# Designing a minibinder for a Lactococcus glyoxalase

A tryptophan lay on a strand of our target, a glyoxalase from Lactococcus, offering its broad ring to a binding partner. The site around it included a hydrophobic patch of sheet, a helix, and a strand edge bearing a lysine and a glutamate.

The target sequence: MAFNICVNLYVKEVEKEVDFFRSIGFLEIERHKMENSDSVVISPLSDGNAFLQIWDIEFIKKVSPEVANDKPSLLFTVYNIEEMNEKLKKITPTTSDLMDANGKKAFNFQSPSGNYYAFMEI

The starting minibinder, 92 residues long: GSELKVVAAQRGVPKSMAFQPPFNPDHEPVDPDAVEDEVIETVREYLRENGDDPDNYRLLGFFPSRDGDTLVVKAIVELPSGELVALDLEKN

A model of the two together, with the target as the first chain:
């Protein structure tokens, strides 16, 4: 039995969020045509088991209002944490300095949606 | 041709029912532009057959994928009343 996870993210500007994640190494896996903004599935790996699907929040408010304000807390991992931290500081100025998180380097960052996420070193 | 057909429909869904995202990682992606006209015509035929106005609705989105040789499409339509209709479409 295959086991995958797809996290649904609801944002005001889908393409801006997608472009942001693509700029830090995410790949576009699939795109669904929507009346206003397409919905886009992205993943850090072309053949992996973890996905993010980016949705226009106004569509979600219409079809599933009970979840529209959900903001999942996500932790991403990467081998070269210093390089990622330097890149993200240039892209989104609220990016934190590296910190110690249980013996591993980590940092927080903000996507264009305003949501906060974290990276941790592998 | 016109082999894309509605195989299931869910109407009158209360706004409190959660939308089930249609992404299936086991299916092959389909370019939505390649099937959009066919989806629109299938939706219009469904509306006409069900006593709705095929010229007055909103296609909120459609989600095509391919399960082997079968084109599978989920479509979400809003009627002028605000009623949501979820359609499952298939074409072999």
């Amino acid at each position: 039995m295959a086991f995958n996870i797809c996290v649904n993210l609801y944002v005001k500007e889908v393409e801006k969020e997608v472009d942001f994640f693509r700029s830090i190494g995410f790949l576009e896996i699939e795109r669904h045509k929507m009346e206003n903004s397409d919905s886009v599935v992205i993943s850090p790996l072309s053949d992996g088991n973890a996905f993010l699907q980016i949705w226009d929040i106004e569509f979600i408010k219409k079809v599933s209002p009970e979840v529209a304000n959900d903001k999942p807390s996500l932790l991403f991992t990467v081998y070269n944490i210093e390089e990622m931290n330097e890149k993200l500081k240039k892209i989104t100025p609220t990016t934190s300095d590296l910190m110690d998180a249980n013996g591993k380097k980590a940092f927080n960052f903000q996507s264009p949606s305003g949501n906060y996420y974290a990276f941790m070193e592998i | 041709g016109s082999e894309l057909k509605v195989v299931a429909a869910q109407r009158g869904v209360p706004k409190s029912m959660a939308f089930q995202p249609p992404f299936n990682p086991d299916h092959e992606p389909v370019d939505p532009d390649a099937v959009e006209d066919e989806v629109i015509e299938t939706v219009r035929e469904y509306l006409r057959e069900n006593g709705d106005d095929p010229d007055n609705y909103r296609l909120l989105g459609f989600f095509p994928s391919r399960d082997g040789d079968t084109l599978v499409v989920k479509a979400i339509v809003e009627l002028p009343s605000g009623e949501l209709v979820a359609l499952d479409l298939e074409k072999n």

Every structure here was predicted, and every binding outcome was inferred from those models without any measurement.

At the outset, a binder loop laid Phe19 and Pro22 against that tryptophan, the target's Trp55, and set Phe23 and Pro25 on the patch around target Phe51. The binder's second strand paired with the target's backbone at Lys33 and Glu35. Each candidate was made from the best design so far, which we'll call the parent, and was compared with it.

## The loop and the paired strand

We begin in the binder loop with P21S, where the proline had only grazed the target's Asn8 and Trp55. This candidate came out ahead in the prediction and became the parent. Ser21 formed a hydrogen bond with target Gln53, while binder Met17 gained a backbone hydrogen bond to target Ser64 and binder Pro22 came away from Trp55. The hydroxyl probably helped by engaging a polar partner that a proline ring could not.

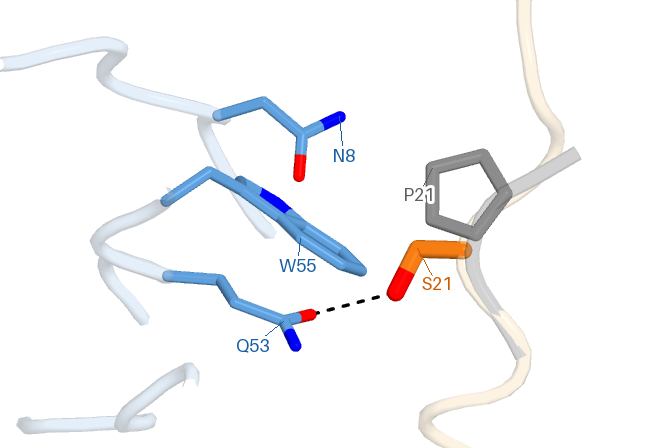
P21S beside target Asn8, Gln53 and Trp55, with the old side chain in gray, the new one in orange and target residues in blue. The close-ups each come from a single predicted structure, whose polar contacts are dashed; the discussion ignores those that don't recur across predictions.

On the binder's second strand, F62M replaced a ring that rested on target Lys33, at a position also joined to that lysine by a backbone hydrogen bond. Predicted affinity held about level, and the parent stayed. Met62 kept the hydrogen bond without the side-chain contact, suggesting that the ring contributed little.

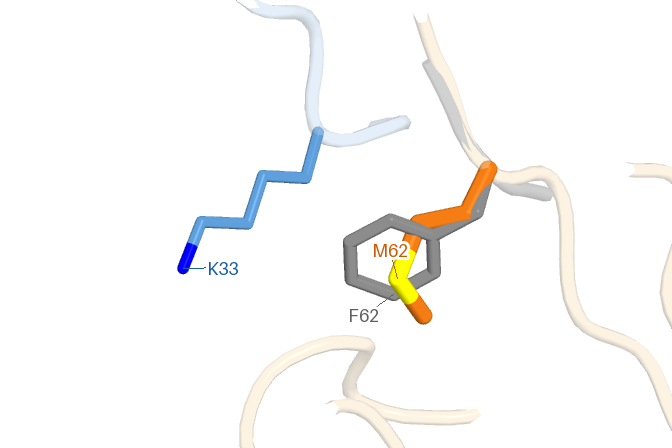
F62M next to target Lys33.

Back in the loop, P25L exchanged a proline that sat against the target's Asn4 and Phe51. The candidate underperformed in silico and was dropped. Leu25 held only Phe51, and although new contacts appeared elsewhere, binder residues 17 to 19 lost backbone hydrogen bonds to target Ser64 and Glu66. Proline restricts the backbone, so it may have been holding the loop in shape.

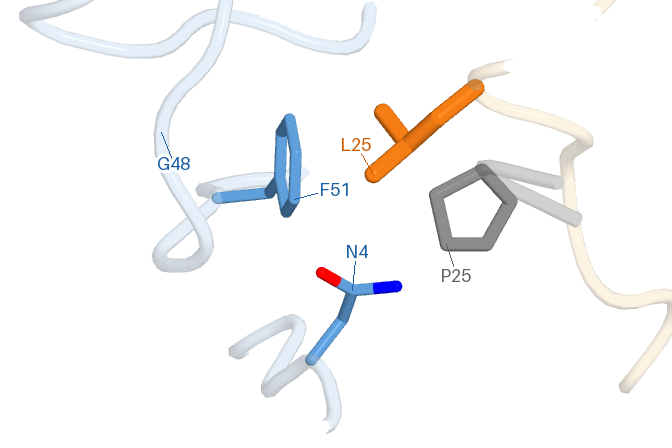
P25L with target Asn4, Gly48 and Phe51.

P64A removed a proline from the second strand, where it had just brushed target Glu30. The predicted effect was neutral, so the change was not kept. Alanine made the same marginal contact.

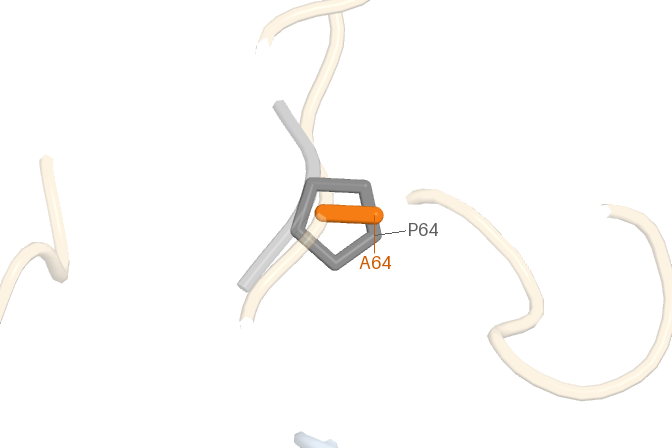
P64A, with no target residue near enough to draw.

## Around the target's Lys33

The next candidate combined V13K, F62M and L89M. Binder Val13, in the loop, and Leu89, on the fourth strand, had no lasting contact with the target, while Phe62 met target Lys33 through both backbone and ring. Predicted affinity rose, and all three changes entered the parent.

Met62 retained the backbone bond, Lys13 and Met89 found no regular partner, and binder Met17 lost its bond to target Ser64. These contacts did not explain the gain. F62M alone had been neutral, so the other changes or the combination presumably mattered, but we cannot credit any single one.

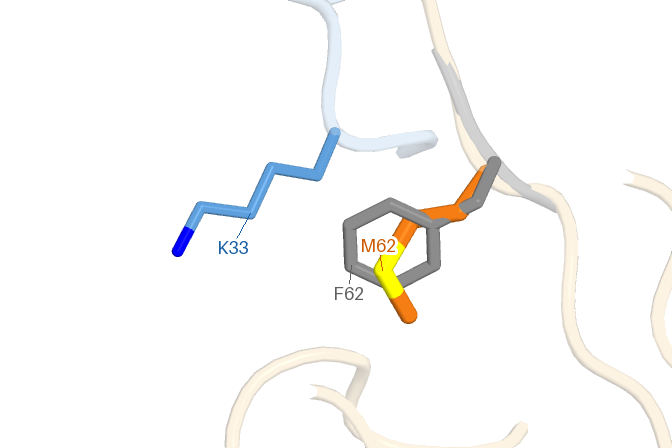
F62M, one of the three changes, beside target Lys33.

In the binder's first helix, D33N took the charge off an aspartate that formed a salt bridge with target Lys33. The candidate roughly tied with the parent and was set aside. Asn33 hydrogen-bonded to the same lysine, and binder Pro22 returned to target Trp55. A neutral partner may have sufficed because binder Glu36 still offered a negative charge nearby.

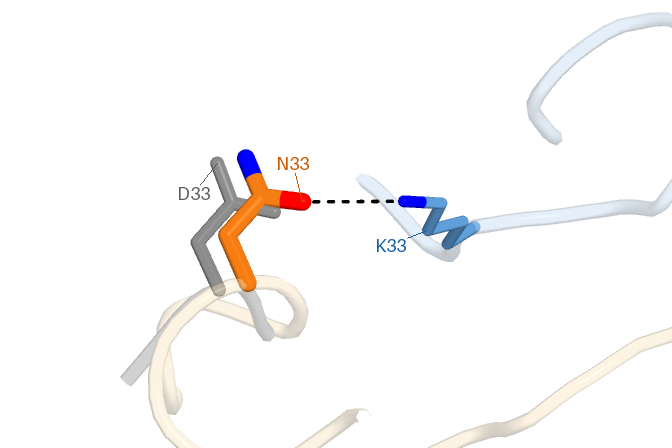
D33N facing target Lys33.

H27R, P29G and G61A came together. In the binder loop, His27 had no stable partner and Pro29 leaned on target Glu30; on the second strand, Gly61 skimmed target Lys33 and Met34. This candidate was inferior by the score and went no further.

Ala61 reached target Met34 and Phe59, but binder Phe63 lost its hold on Met34, Gly29 hardly met Glu30, and Arg27 stayed unengaged. The added methyl might have displaced a useful contact, or glycine might have loosened the loop; the effects could not be separated.

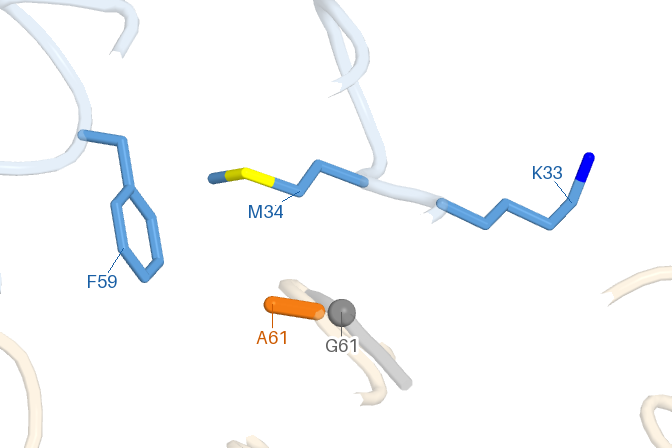
G61A among target Lys33, Met34 and Phe59.

A18Q lengthened a loop residue that lay at the fringe of target Ser64 and Glu66. The prediction hardly moved, and the parent stood. Gln18 only brushed Glu66, so its amide apparently found little to do. New contacts from binder Ile76 to target Phe59 and Val63 brought no evident advantage.

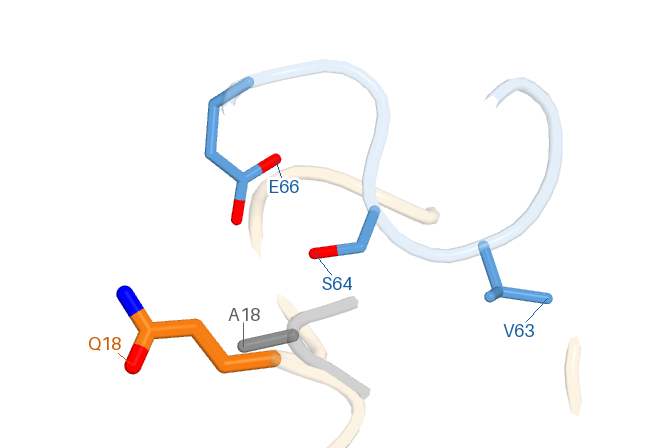
A18Q near target Val63, Ser64 and Glu66.

M62Y put a ring back on the second strand, where methionine held target Lys33 through the backbone alone. It performed much like the parent in silico, and methionine remained. Tyr62 kept the hydrogen bond and lay against the lysine, while binder Glu36 lost its close packing there. With three different side chains doing about equally well, the shared backbone pairing looked like this position's main job.

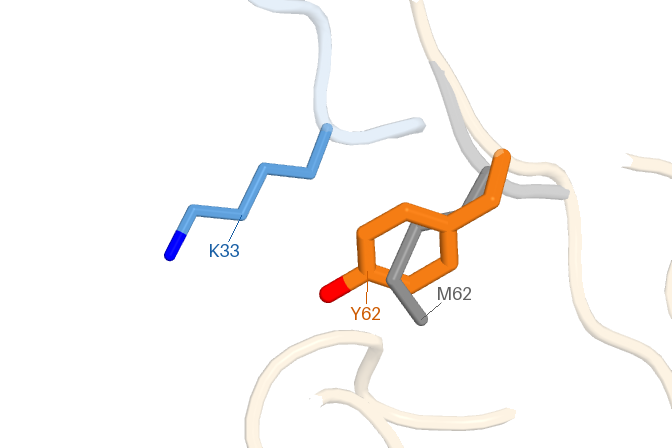
M62Y alongside target Lys33.

## The loop across the hydrophobic face

F19L, F23I and L84K changed three hydrophobic residues at once. In the binder loop, Phe19 covered target Trp55, Phe59 and Val63 and made a backbone hydrogen bond to Ser64, while Phe23 nestled among target Cys6, Glu30, Val41 and Phe51. Binder Leu84, on the fourth strand, touched target Val63.

Predicted affinity fell steeply, and the candidate was discarded. The binder could no longer be placed reliably on the target, leaving no new contacts to interpret. Shrinking two rings and putting a charge beside a valine plausibly undermined the hydrophobic interface, though the share of each change was unknown.

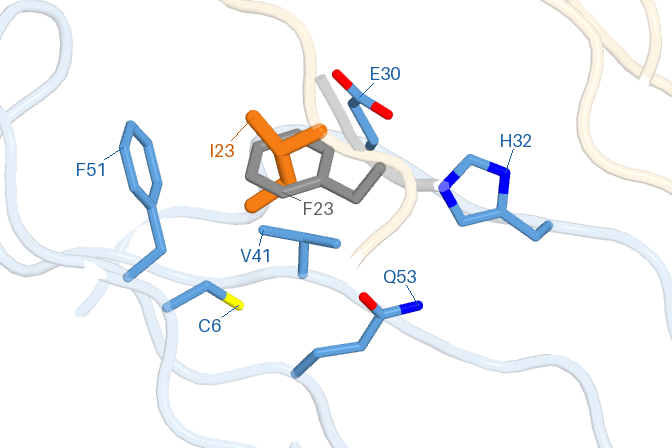
F23I with target Cys6, Glu30, His32, Val41, Phe51 and Gln53.

Earlier in the loop, P14H replaced a proline in glancing contact with target Val63. The result was about even by the score, leaving the parent in place. His14 made no consistent contact, which suggested that the light touch had been dispensable.

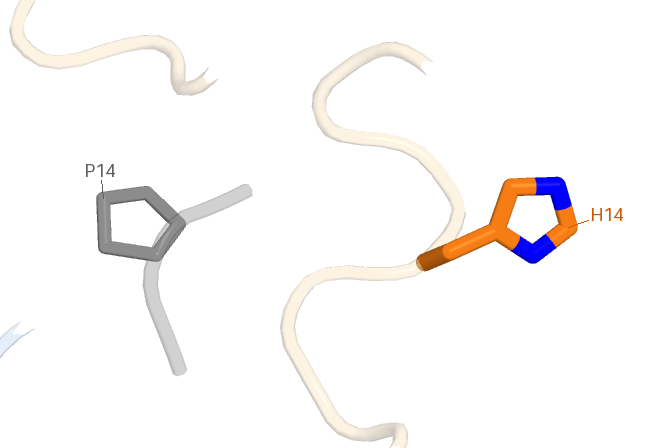
P14H, with the old binder laid onto the new pose and no target residue close enough to show.

F19Y added a hydroxyl to the loop residue that lay over target Trp55, Phe59 and Val63 and bonded through its backbone to Ser64. Predicted affinity was essentially unchanged, and phenylalanine was retained. Tyr19 gave up those contacts and merely grazed target Val67. Meanwhile binder Met17, Pro22 and Ile76 picked up target Ser64, Trp55 and Phe59, respectively, which may have compensated.

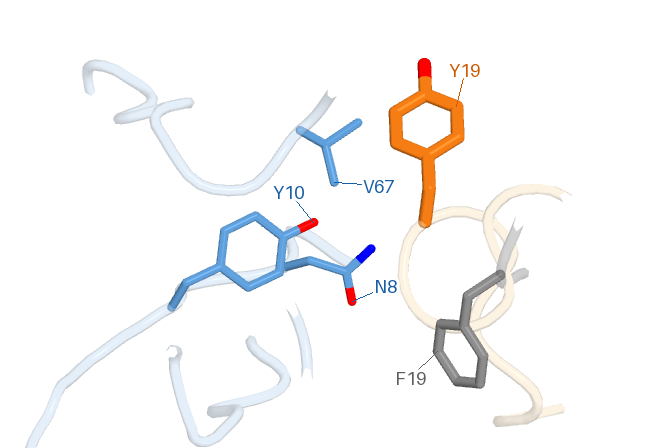
F19Y near target Asn8, Tyr10 and Val67, with the old binder laid onto the new pose.

P25L then appeared on the current parent, whose proline still rested on target Asn4 and Phe51. It came out behind in the prediction and was not adopted. This time leucine preserved both contacts, so losing Asn4 could not account for both setbacks. A need for proline's backbone constraint would fit the two results.

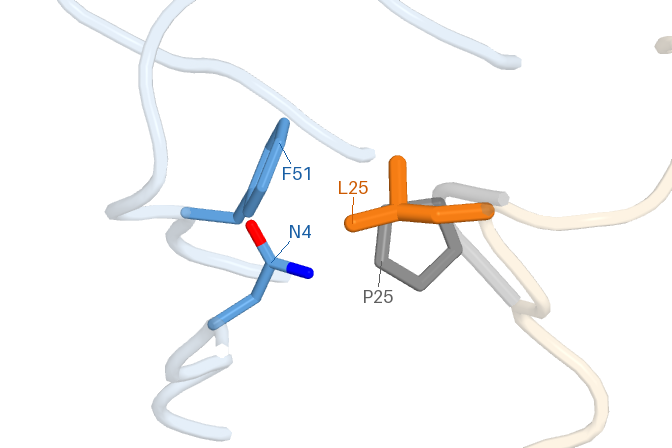
P25L against target Asn4 and Phe51.

## Along the second strand

R58T replaced a binder arginine that formed a salt bridge with target Glu35 but also sat near the positive charge of target Lys62. The predicted effect was negligible, and arginine stayed. Thr58 lay against Glu35, and binder Leu60 reached Lys62. Giving up an attraction and a repulsion together may have cancelled out.

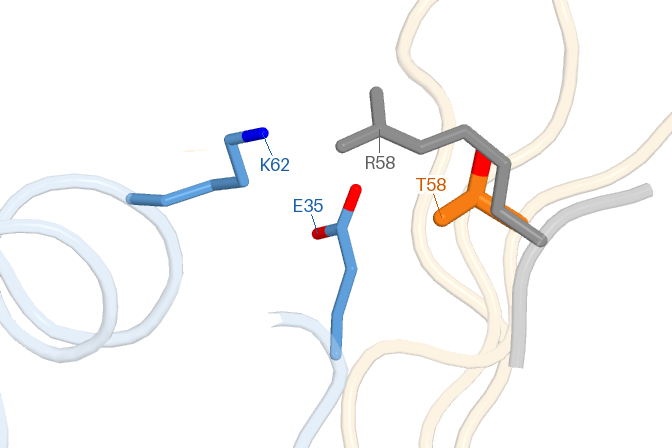
R58T with target Glu35 and Lys62.

P64A was also tried on this parent, where the proline remained at the edge of target Glu30. The candidate outperformed the parent in silico and took its place. Ala64 still scarcely reached Glu30, but binder Met62 settled against target Lys33, while binder Pro29 left Glu30. A subtle adjustment of the strand was possible, though the contacts gave no clear explanation. Since P64A had been neutral before V13K, F62M and L89M arrived, its value seemed to depend on the surrounding sequence.

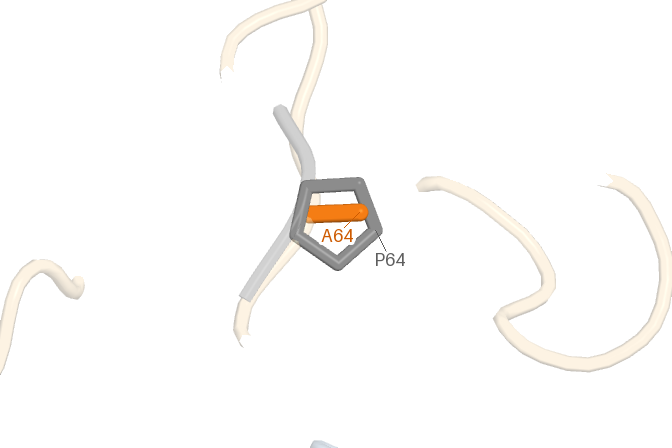
P64A, with no target residue within drawing distance.

L59F enlarged a strand residue that had made faint contact with target Glu35. The candidate drew level in the prediction and was not carried forward. The new ring met target Met34, and binder Arg58, Leu60 and Ile76 closed onto target Glu35, Lys62 and Phe59, respectively. Why this extra packing brought no benefit was unclear.

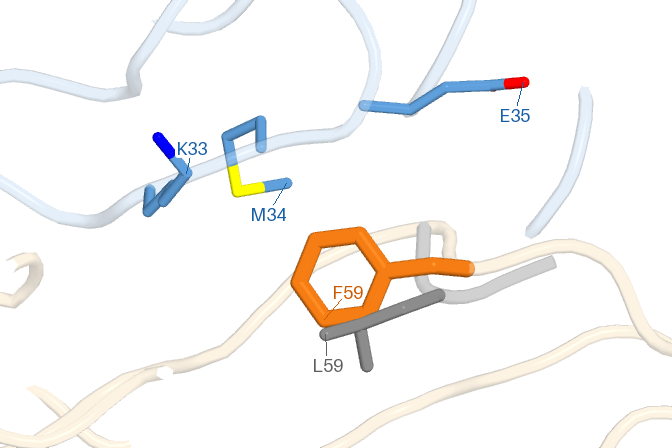
L59F beside target Lys33, Met34 and Glu35.

## The loop from position 18 to 23

A18P introduced a proline where the binder's alanine lightly touched target Ser64, Glu66 and Val67. Predicted affinity stayed about the same, as did the parent. Pro18 fitted against Val67, and binder Glu78 drew closer to target Lys62. As glutamine had also been neutral, this position appeared permissive.

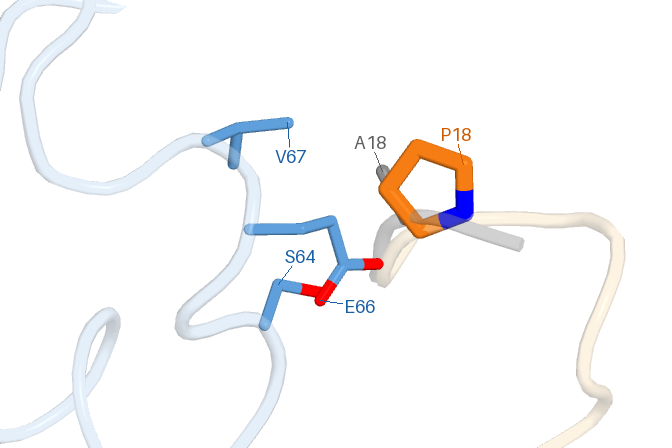
A18P near target Ser64, Glu66 and Val67.

F23M put a flexible chain in place of the loop ring seated among target Cys6, Ile29, Glu30, Val41 and Phe51. The predicted effect was strongly negative, and the parent was kept. Met23 only skimmed Glu30 and Val41. Along the loop, binder Phe19 lost target Phe59 and its bond to Ser64, and binder Ser21 came off target Trp55. The flat, rigid ring probably both filled this patch and anchored its neighbours.

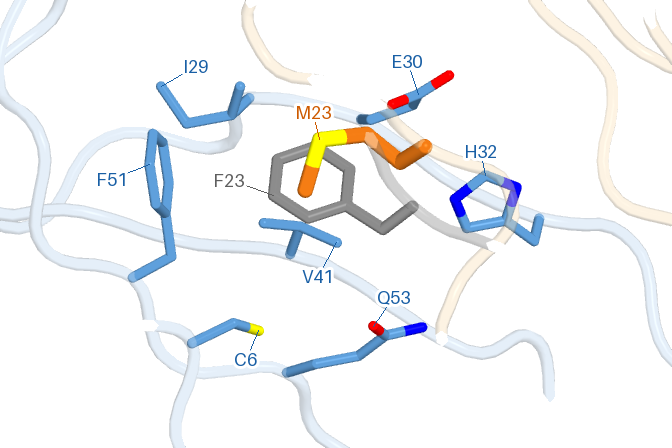
F23M among target Cys6, Ile29, Glu30, His32, Val41, Phe51 and Gln53.

## The interface as a whole

The best design carried V13K, P21S, F62M, P64A and L89M. It came out far ahead of the starting design in the prediction, with a confidently modelled interface.

Its sequence: GSELKVVAAQRGKPKSMAFQSPFNPDHEPVDPDAVEDEVIETVREYLRENGDDPDNYRLLGMFASRDGDTLVVKAIVELPSGELVALDMEKN

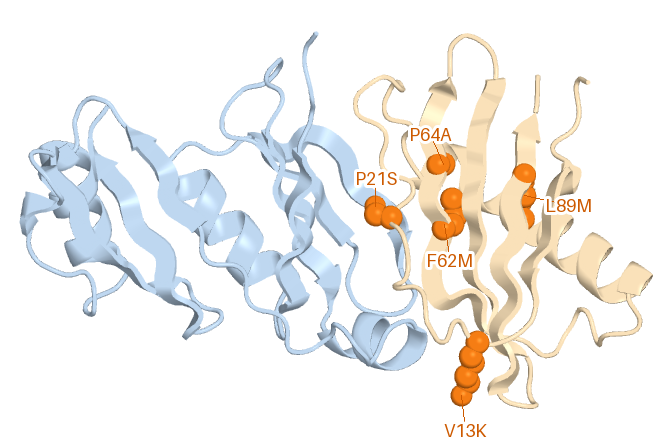
The whole final complex, with the target in pale blue, the binder in pale orange and the side chains that differ from the start as orange spheres.

So what did this target want from a binder? In the loop, the predictions favored phenylalanine at 23 on the hydrophobic sheet patch, proline at 25 beside target Phe51, and a small hydrogen-bonding serine at 21 facing target Gln53. Binder Phe19 spanned target Trp55 and the helix, although tyrosine was tolerated with different contacts.

Along the strand, the favored design paired the backbones of binder residues 60 and 62 with target Glu35 and Lys33. Position 62 accepted methionine or an aromatic ring, and alanine at 64 helped only in the later background. Binder Leu60, Phe63 and Leu84 supplied hydrophobic contacts, and Glu36 and Glu78 met target Lys33 and Lys62, but none of these was tested alone. The salt bridges from binder positions 33 and 58 could each be spared.

Above all, the predictions argued against trading the ring at 23 for a flexible chain or stripping several hydrophobic contacts at once. They also disfavored leucine at 25 and the combination of H27R, P29G and G61A.